# Substitutions in a minibinder against a YfiH family protein

The target is a YfiH family protein from Bacteriovoracales.

Target sequence: MSKLLFHKQLGDYSFEVYDDRPNFDVVQVNQIHSDIVIKSHQASLDCDADGIYTTNLETPLAIRTADCLPVILIGRNGVANIHAGWRGVQSKIVQSHELKELDAYLAFIGPHIRVKNYEVGEDFKKNFPHSSHFEGVNFNMEAEIIDQLRNHYHNIEIQTCDICTFENEEFNSYRRNKTEKRNWNIIKRI

Starting binder sequence: METPRERRRREMFDELFRLLRRRGGRRSPAFQALAEQYFEEFIAKGESVEFDEDGADLIRAIKRAR

Backbone model:
């Protein structure tokens, strides 16, 4: 039975994180660490994508993570749930053209691996040659994606949750123990 | 220092991700051909992949392409 690990109310929506698949129906995609986002009504596990958006949230949207960033966008016209690991950050998934439809004014970054625990090494730096968000050989994915949000969305409010999936053993972390389990990041209407 | 075999594995892995992002994704002939090659050369011989969840997800995609 899945356990609720985190909850935050975001306006008319509830953001929830479970340690396994929740017991209600969700919209999912086959996450491939891309910059591809897709509308909820077209989404399924047969679809390769890393973000799901809708202008009318009915069935909750799910994004699975084990250290990657879950990013919720709340807009005047709708909502998105986005999976961003370092490849999605590199390709700027949060700036995808399709997301303009939402008119986003709030971004919430859920539990993920934080910079203290995300050692990537010197060779990794060539993937982000212009980034100022390295602390030695540790990469701050959160800071990088915050810059991308601020550079792309006019006056967007950005909130985070100060939870590191590597440090908090209630969360699934691939970096910690190579688990096949995932955290289920859910956005649903209240 | 990265060995030639380690470099080839990394380069094939990066190319597989590039092909996933193209039209057709994991169903493209190019992805399926390289995925089969990667599976036979590395996965079938028990060589595991790196420390991030992107690696785990790609390995799952490679296995499913078979």
């Amino acid at each position: 039975m899945s356990k609720l690990l985190f909850h935050k109310q975001l306006g008319d929506y509830s953001f929830e994180v479970y340690d396994d698949r929740p017991n209600f129906d969700v919209v999912q995609v086959n996450q491939i660490h891309s910059d591809i986002v897709i509308k909820s009504h077209q989404a399924s596990l047969d679809c390769d994508a890393d973000g799901i958006y809708t202008t009318n949230l009915e069935t909750p949207l799910a994004i699975r993570t084990a250290d990657c960033l879950p990013v919720i966008l709340i807009g005047r016209n709708g909502v998105a749930n986005i999976h961003a690991g370092w490849r999605g950050v590199q390709s700027k998934i949060v700036q995808s053209h399709e997301l303009k439809e939402l008119d986003a004014y709030l971004a919430f970054i859920g539990p993920h691996i934080r910079v203290k625990n995300y050692e990537v090494g010197e060779d990794f730096k060539k993937n982000f040659p212009h980034s100022s968000h390295f602390e030695g050989v540790n990469f701050n994915m959160e800071a990088e994606i915050i810059d991308q949000l601020r550079n792309h969305y006019h006056n967007i409010e950005i909130q985070t949750c100060d939870i590191c999936t590597f440090e908090n053993e209630e969360f699934n972390s691939y970096r910690r123990n190579k688990t096949e389990k995932r955290n289920w990041n859910i956005i649903k209407r209240i | 220092m990265e060995t030639p075999r380690e470099r080839r594995r990394r380069e094939m892995f990066d190319e597989l991700f590039r092909l996933l992002r193209r039209r057709g994704g994991r169903r493209s002939p190019a992805f399926q051909a390289l995925a089969e090659q990667y599976f036979e050369e590395f996965i079938a011989k028990g060589e595991s992949v790196e420390f991030d969840e992107d690696g785990a997800d790609l390995i799952r995609a490679i296995k499913r392409a078979r």

All structures and binding outcomes here are computed predictions, and experiments might show something different.

1. Binder Phe51, in a loop, grazes target Tyr174 and Lys178, while binder Arg60, in helix 3, pairs with target Glu180 but lies near Arg182. Can changing phenylalanine 51 to aspartate and arginine 60 to methionine be regarded as beneficial? Prediction: Yes, it is beneficial, and this variant becomes the parent. Asp51 also brushes target Arg175, Met60 has no lasting contact, and binder Glu53 gains contacts with target His33 and His83. Both substitutions may suit the nearby positive charges, though their effects cannot be separated.

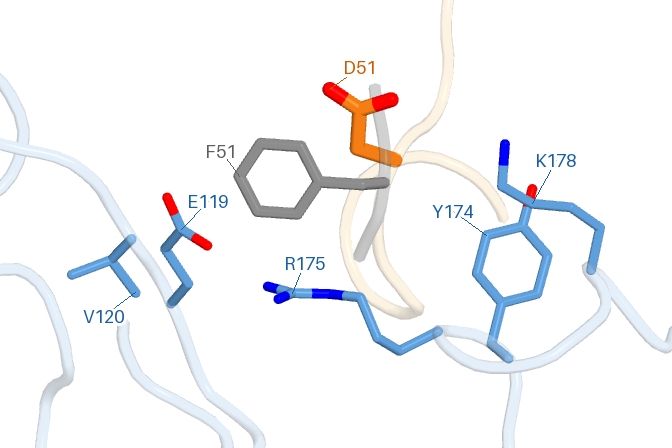
Phenylalanine 51 to aspartate, with the old side chain gray, the new one orange, and target residues, including Tyr174, Arg175 and Lys178, blue. Only one of the repeated predictions is pictured each time, with dashes for its possible hydrogen bonds; some don't hold up in repeat predictions, and the text doesn't count them.

2. Binder Ile43, in helix 2, makes no sustained contact with the target. How would you characterise the outcome of isoleucine 43 to valine? Prediction: Essentially unchanged binding, so the parent stays. Valine makes no contact either, which probably explains why shortening this side chain matters little.

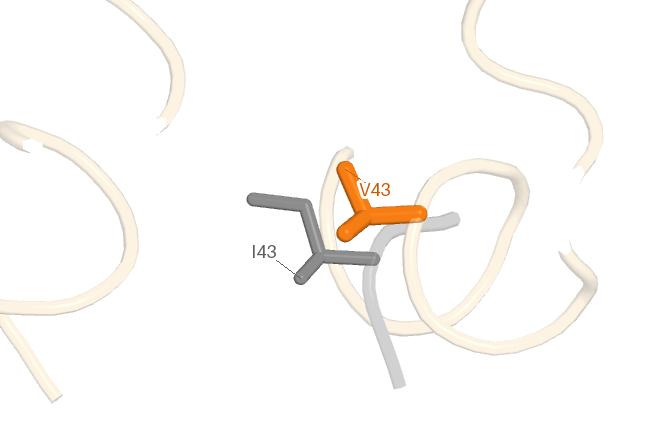
Isoleucine 43 to valine, with no target residue near enough to draw.

3. In helix 1, binder Asp14 forms a salt bridge with target Arg87, and binder Leu20 rests against target Ile32. Is binding enhanced by changing aspartate 14 to alanine and leucine 20 to alanine? Prediction: No, it is diminished, and the parent is kept. Ala14 loses the bridge, Ala20 scarcely reaches Ile32, and binder Glu53 loses its contacts with target His33 and His83. The missing charge, the reduced hydrophobic contact or both could be responsible.

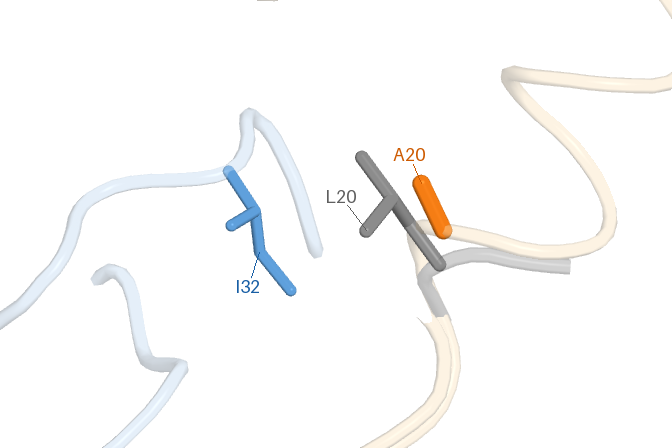
Leucine 20 to alanine, beside target Ile32.

4. Binder Asp51 skims target Tyr174, Arg175 and Lys178. Binder Glu53, in helix 3, nestles among target His33, Thr65, Ala66 and Cys68, hydrogen bonding to the backbone there and to His83. Can changing aspartate 51 to glutamate and glutamate 53 to aspartate be considered beneficial? Prediction: No, it is detrimental, and neither is retained. Glu51 has no stable contact, and Asp53 leaves that pocket for a salt bridge with target Arg175. Charge is conserved, so reach probably matters: aspartate may be too short for the pocket.

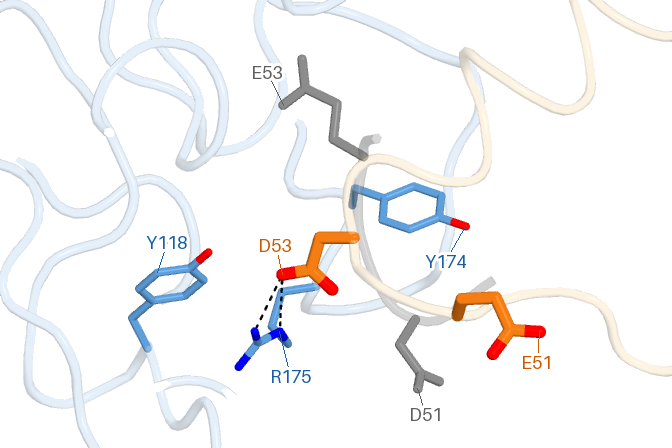
Glutamate 53 to aspartate and aspartate 51 to glutamate, with the old binder overlaid on the new pose near target Tyr118, Tyr174 and Arg175.

5. Binder Phe17, in helix 1, lies against target His33 and Arg87, while binder Met60 has no regular partner. What is the binding outcome of phenylalanine 17 to alanine with methionine 60 to glutamine? Prediction: Improved binding, giving a new parent. Ala17 touches only Arg87, Gln60 remains free, and binder Asp51 gains a salt bridge and a backbone hydrogen bond to target Arg175. Removing the ring may ease crowding at His33, or polar glutamine may better suit position 60.

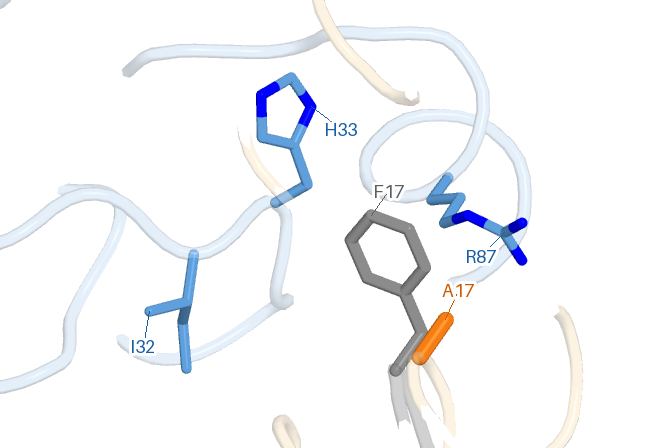
Phenylalanine 17 to alanine, near target Ile32, His33 and Arg87.

6. Binder Glu50, in the loop, lightly touches target Tyr174 and Lys178. Binder Asp54, in helix 3, sits against target Trp86 and hydrogen bonds to His33 and the Arg87 backbone. Is binding enhanced by glutamate 50 to lysine with aspartate 54 to glutamate? Prediction: No, it is greatly diminished, and the parent stands. Lys50 keeps the same faint contacts, whereas Glu54 shifts toward target Gly85 and trades both hydrogen bonds for one to the Trp86 backbone. The longer acid probably fits poorly, although lysine near target Lys178 could also hurt.

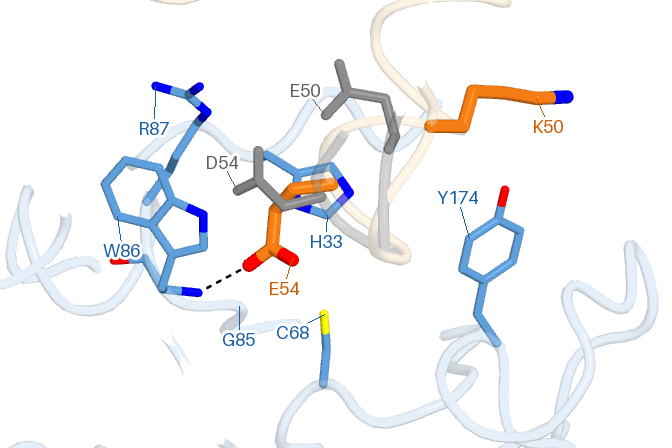
Aspartate 54 to glutamate and glutamate 50 to lysine, with target His33, Gly85, Trp86, Arg87 and Tyr174.

7. Binder Leu20 still covers target Ile32. Can leucine 20 to proline be regarded as helpful for engaging the target? Prediction: No, it is detrimental, so leucine stays. Pro20 loses Ile32, and nearby contacts rearrange, breaking the salt bridge from binder Arg26 to target Asp48. Proline lacks the backbone hydrogen that a helix uses, so it probably distorts helix 1 while also removing a hydrophobic contact.

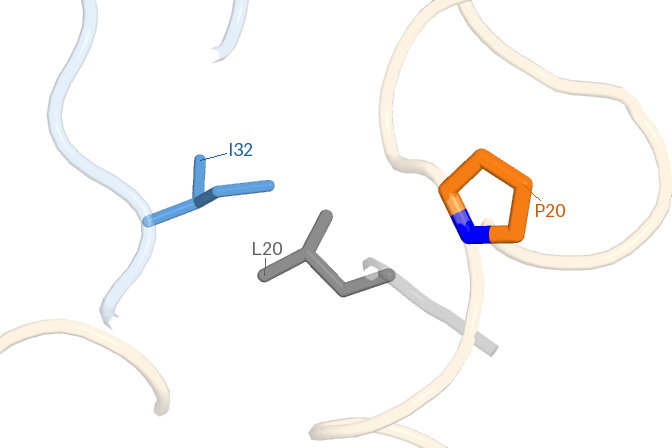
Leucine 20 to proline, beside target Ile32.

8. Binder Asp52, in the loop, hydrogen bonds to target Tyr118, and binder Asp54 engages target His33, Trp86 and Arg87. How would you characterise aspartate 52 to glycine with aspartate 54 to threonine? Prediction: Severely impaired binding, and the variant is dropped. The binder cannot be placed reliably, so there are no new contacts to interpret. Losing two acids beside the target's arginines and loosening the loop with glycine are plausible causes.

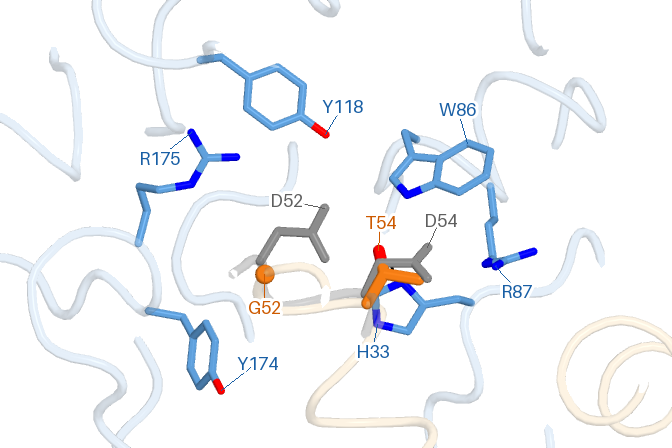
Aspartate 54 to threonine and aspartate 52 to glycine, with target His33, Trp86, Arg87 and Tyr118.

9. Binder Glu50 only grazes target Tyr174 and Lys178. Is binding enhanced by the glutamate 50 to proline variant? Prediction: Yes, it is enhanced, and Pro50 joins the parent. Its backbone now hydrogen bonds to Tyr174. Proline restricts backbone motion, which may hold this loop in a shape that suits the target, in contrast to its likely effect within helix 1.

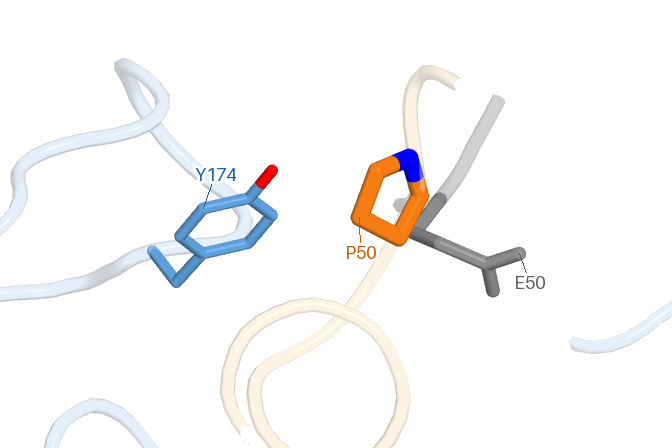
Glutamate 50 to proline, beside target Tyr174.

10. Binder Ala17 touches target Arg87, while binder Ser48, in the loop, has no persistent contact. Can changing alanine 17 to phenylalanine and serine 48 to alanine be regarded as beneficial? Prediction: No, it is detrimental, and the parent remains. Phe17 again meets target His33 as well as Arg87, while binder Asp51 and Asp52 lose hydrogen bonds to target Arg175 and Tyr118, respectively. The ring may crowd His33, or serine may have supported the loop's shape.

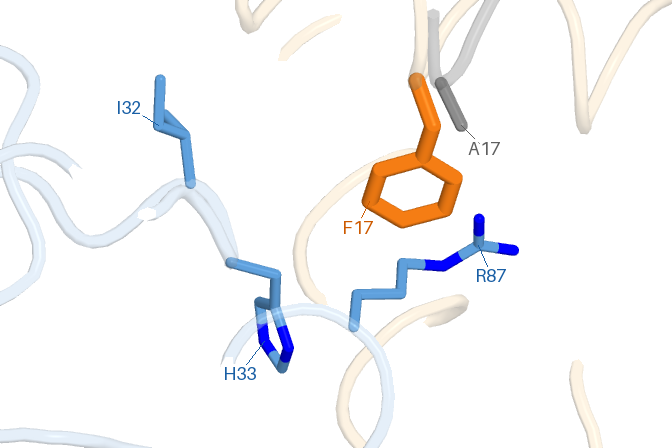
Alanine 17 to phenylalanine, near target Ile32, His33 and Arg87.

11. Binder Ala44, in helix 2, does not engage the target. What is the binding outcome of alanine 44 to glutamate? Prediction: Binding is about the same, and the substitution is not kept. Glu44 finds no partner, so its charge is probably too distant to matter.

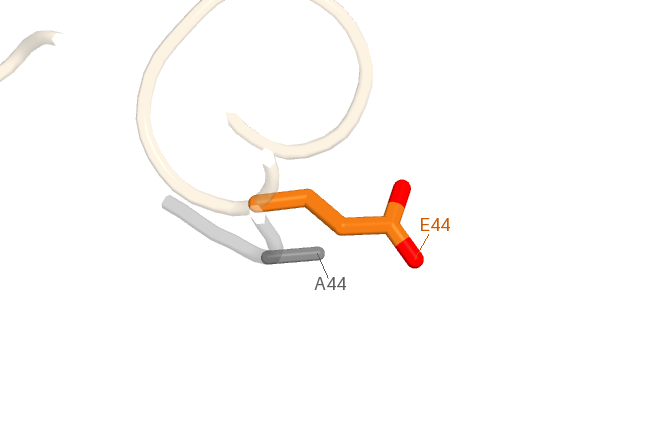
Alanine 44 to glutamate, with no target residue close enough to show.

12. Binder Ala61, in helix 3, has no consistent target contact. Is binding enhanced by alanine 61 to methionine? Prediction: No, it is essentially unaltered, so the parent keeps alanine. Met61 does reach target Ile32, but this added hydrophobic contact is apparently insufficient by itself.

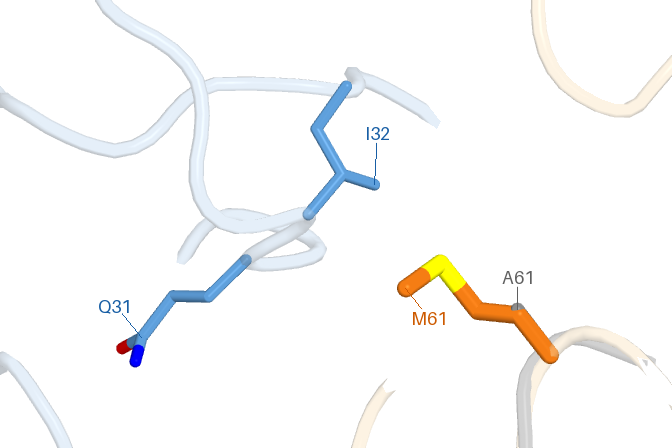
Alanine 61 to methionine, near target Gln31 and Ile32.

13. Binder Asp52 hydrogen bonds to target Tyr118, while binder Asp54 bonds to target His33 and leans on Trp86. Can aspartate 52 to glutamate with aspartate 54 to asparagine be considered beneficial? Prediction: No, it is strongly detrimental, and both are discarded. Glu52 keeps Tyr118 and pairs with target Arg175, Asn54 moves its hydrogen bond to target Arg87, and binder Glu53 loses a bond to the backbone of target Asp67. These contacts hardly explain so large a decline, though the lost charge at position 54 may contribute.

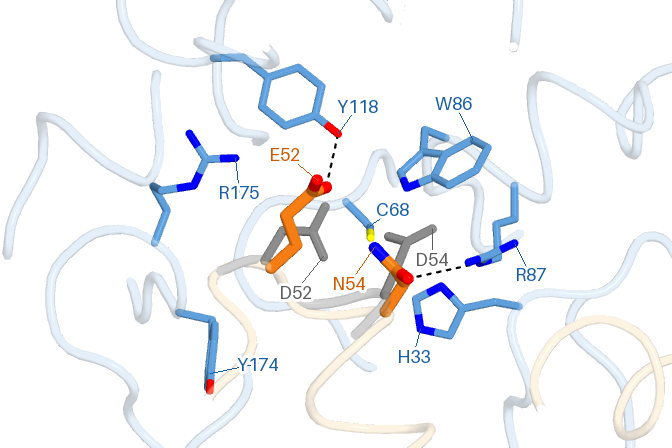
Aspartate 54 to asparagine and aspartate 52 to glutamate, with target His33, Arg87, Tyr118 and Arg175.

14. Binder Ala17 contacts target Arg87, and binder Ala61 has no partner. How would you characterise alanine 17 to phenylalanine with alanine 61 to methionine? Prediction: Improved binding, and both enter the parent. Phe17 rests on Arg87, this time without His33, and Met61 meets target Ile32. Binder Arg27 and Asp52 gain salt bridges to target Asp46 and Arg175, respectively. Since Met61 alone changes little and Phe17 fares worse when paired with Ala48, the benefit seems to depend on context, perhaps because Met61 helps seat the ring clear of His33.

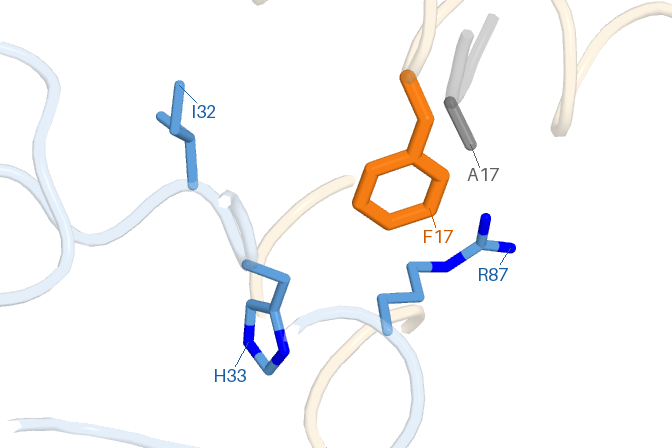
Alanine 17 to phenylalanine, with target Ile32, His33 and Arg87.

15. Binder Glu36 and Ile43, both in helix 2, lack lasting target contacts. Is binding enhanced by glutamate 36 to arginine with isoleucine 43 to valine? Prediction: No, it is essentially unaltered, and the parent stays. Neither new residue engages the target. The salt bridge from binder Asp14 to target Arg87 disappears, as does the backbone bond from binder Asp51 to target Arg175, suggesting that neither is essential.

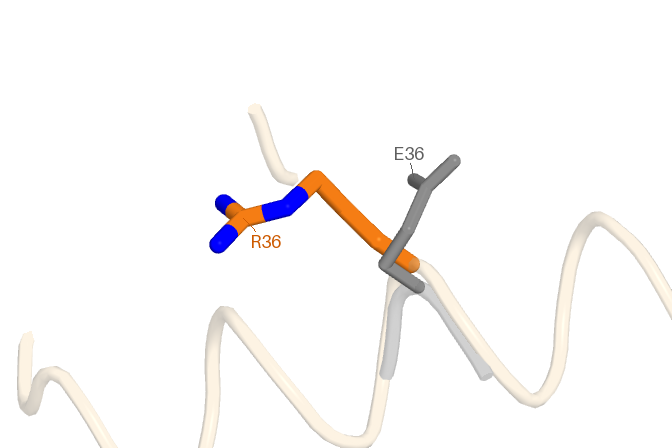
Glutamate 36 to arginine, with no target residue within drawing range.

16. The backbone of binder Pro50 hydrogen bonds to target Tyr174 and Lys178, and binder Met61 lies against target Ile32. Can changing proline 50 to glutamate and methionine 61 to leucine be regarded as beneficial? Prediction: No, it is detrimental, and the parent is retained. Glu50 keeps both bonds, but Leu61 only brushes target Asn30 and Ile32, and binder Arg27 loses its bridge to target Asp46. A more flexible loop, leucine's shorter reach or both may account for the decline.

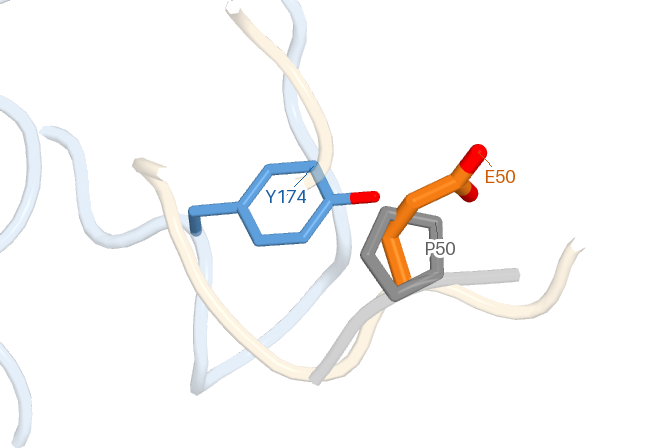
Proline 50 to glutamate, beside target Tyr174.

The best design overall is variant 14, which differs from the start by Pro50, Asp51, Gln60 and Met61. It is predicted to bind far better than the starting binder, and its interface is modelled with confidence.

Final sequence: METPRERRRREMFDELFRLLRRRGGRRSPAFQALAEQYFEEFIAKGESVPDDEDGADLIQMIKRAR

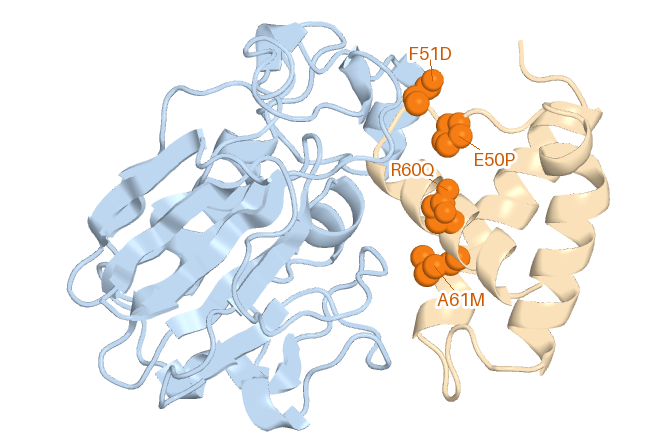
The final complex, with the target pale blue, the binder pale orange, and side chains that differ from the start as orange spheres.

What, then, does this target want? The predictions favor an acidic cluster on binder helix 3, with side chains of particular lengths. Glu53 reaches target His83 and the backbone from Ala66 to Cys68, Asp54 fits among target His33, Trp86 and Arg87, and Asp57, never varied, engages target His33 and Arg182. Every variant replacing Asp54 fares far worse, although each carries a second substitution. In the preceding binder loop, proline is favored at position 50, followed by aspartates near target Arg175.

Around this cluster, the predictions favor hydrophobic side chains long enough to cover target Ile32, supplied by binder Leu20 and Met61, with binder Phe17 against target Arg87 when Met61 is present. Binder Arg26 and Arg27 complement target Asp48 and Asp46. The predictions argue against shortening Glu53, lengthening or neutralising Asp54, and placing proline at position 20, while the substitutions tried in helix 2 make little difference.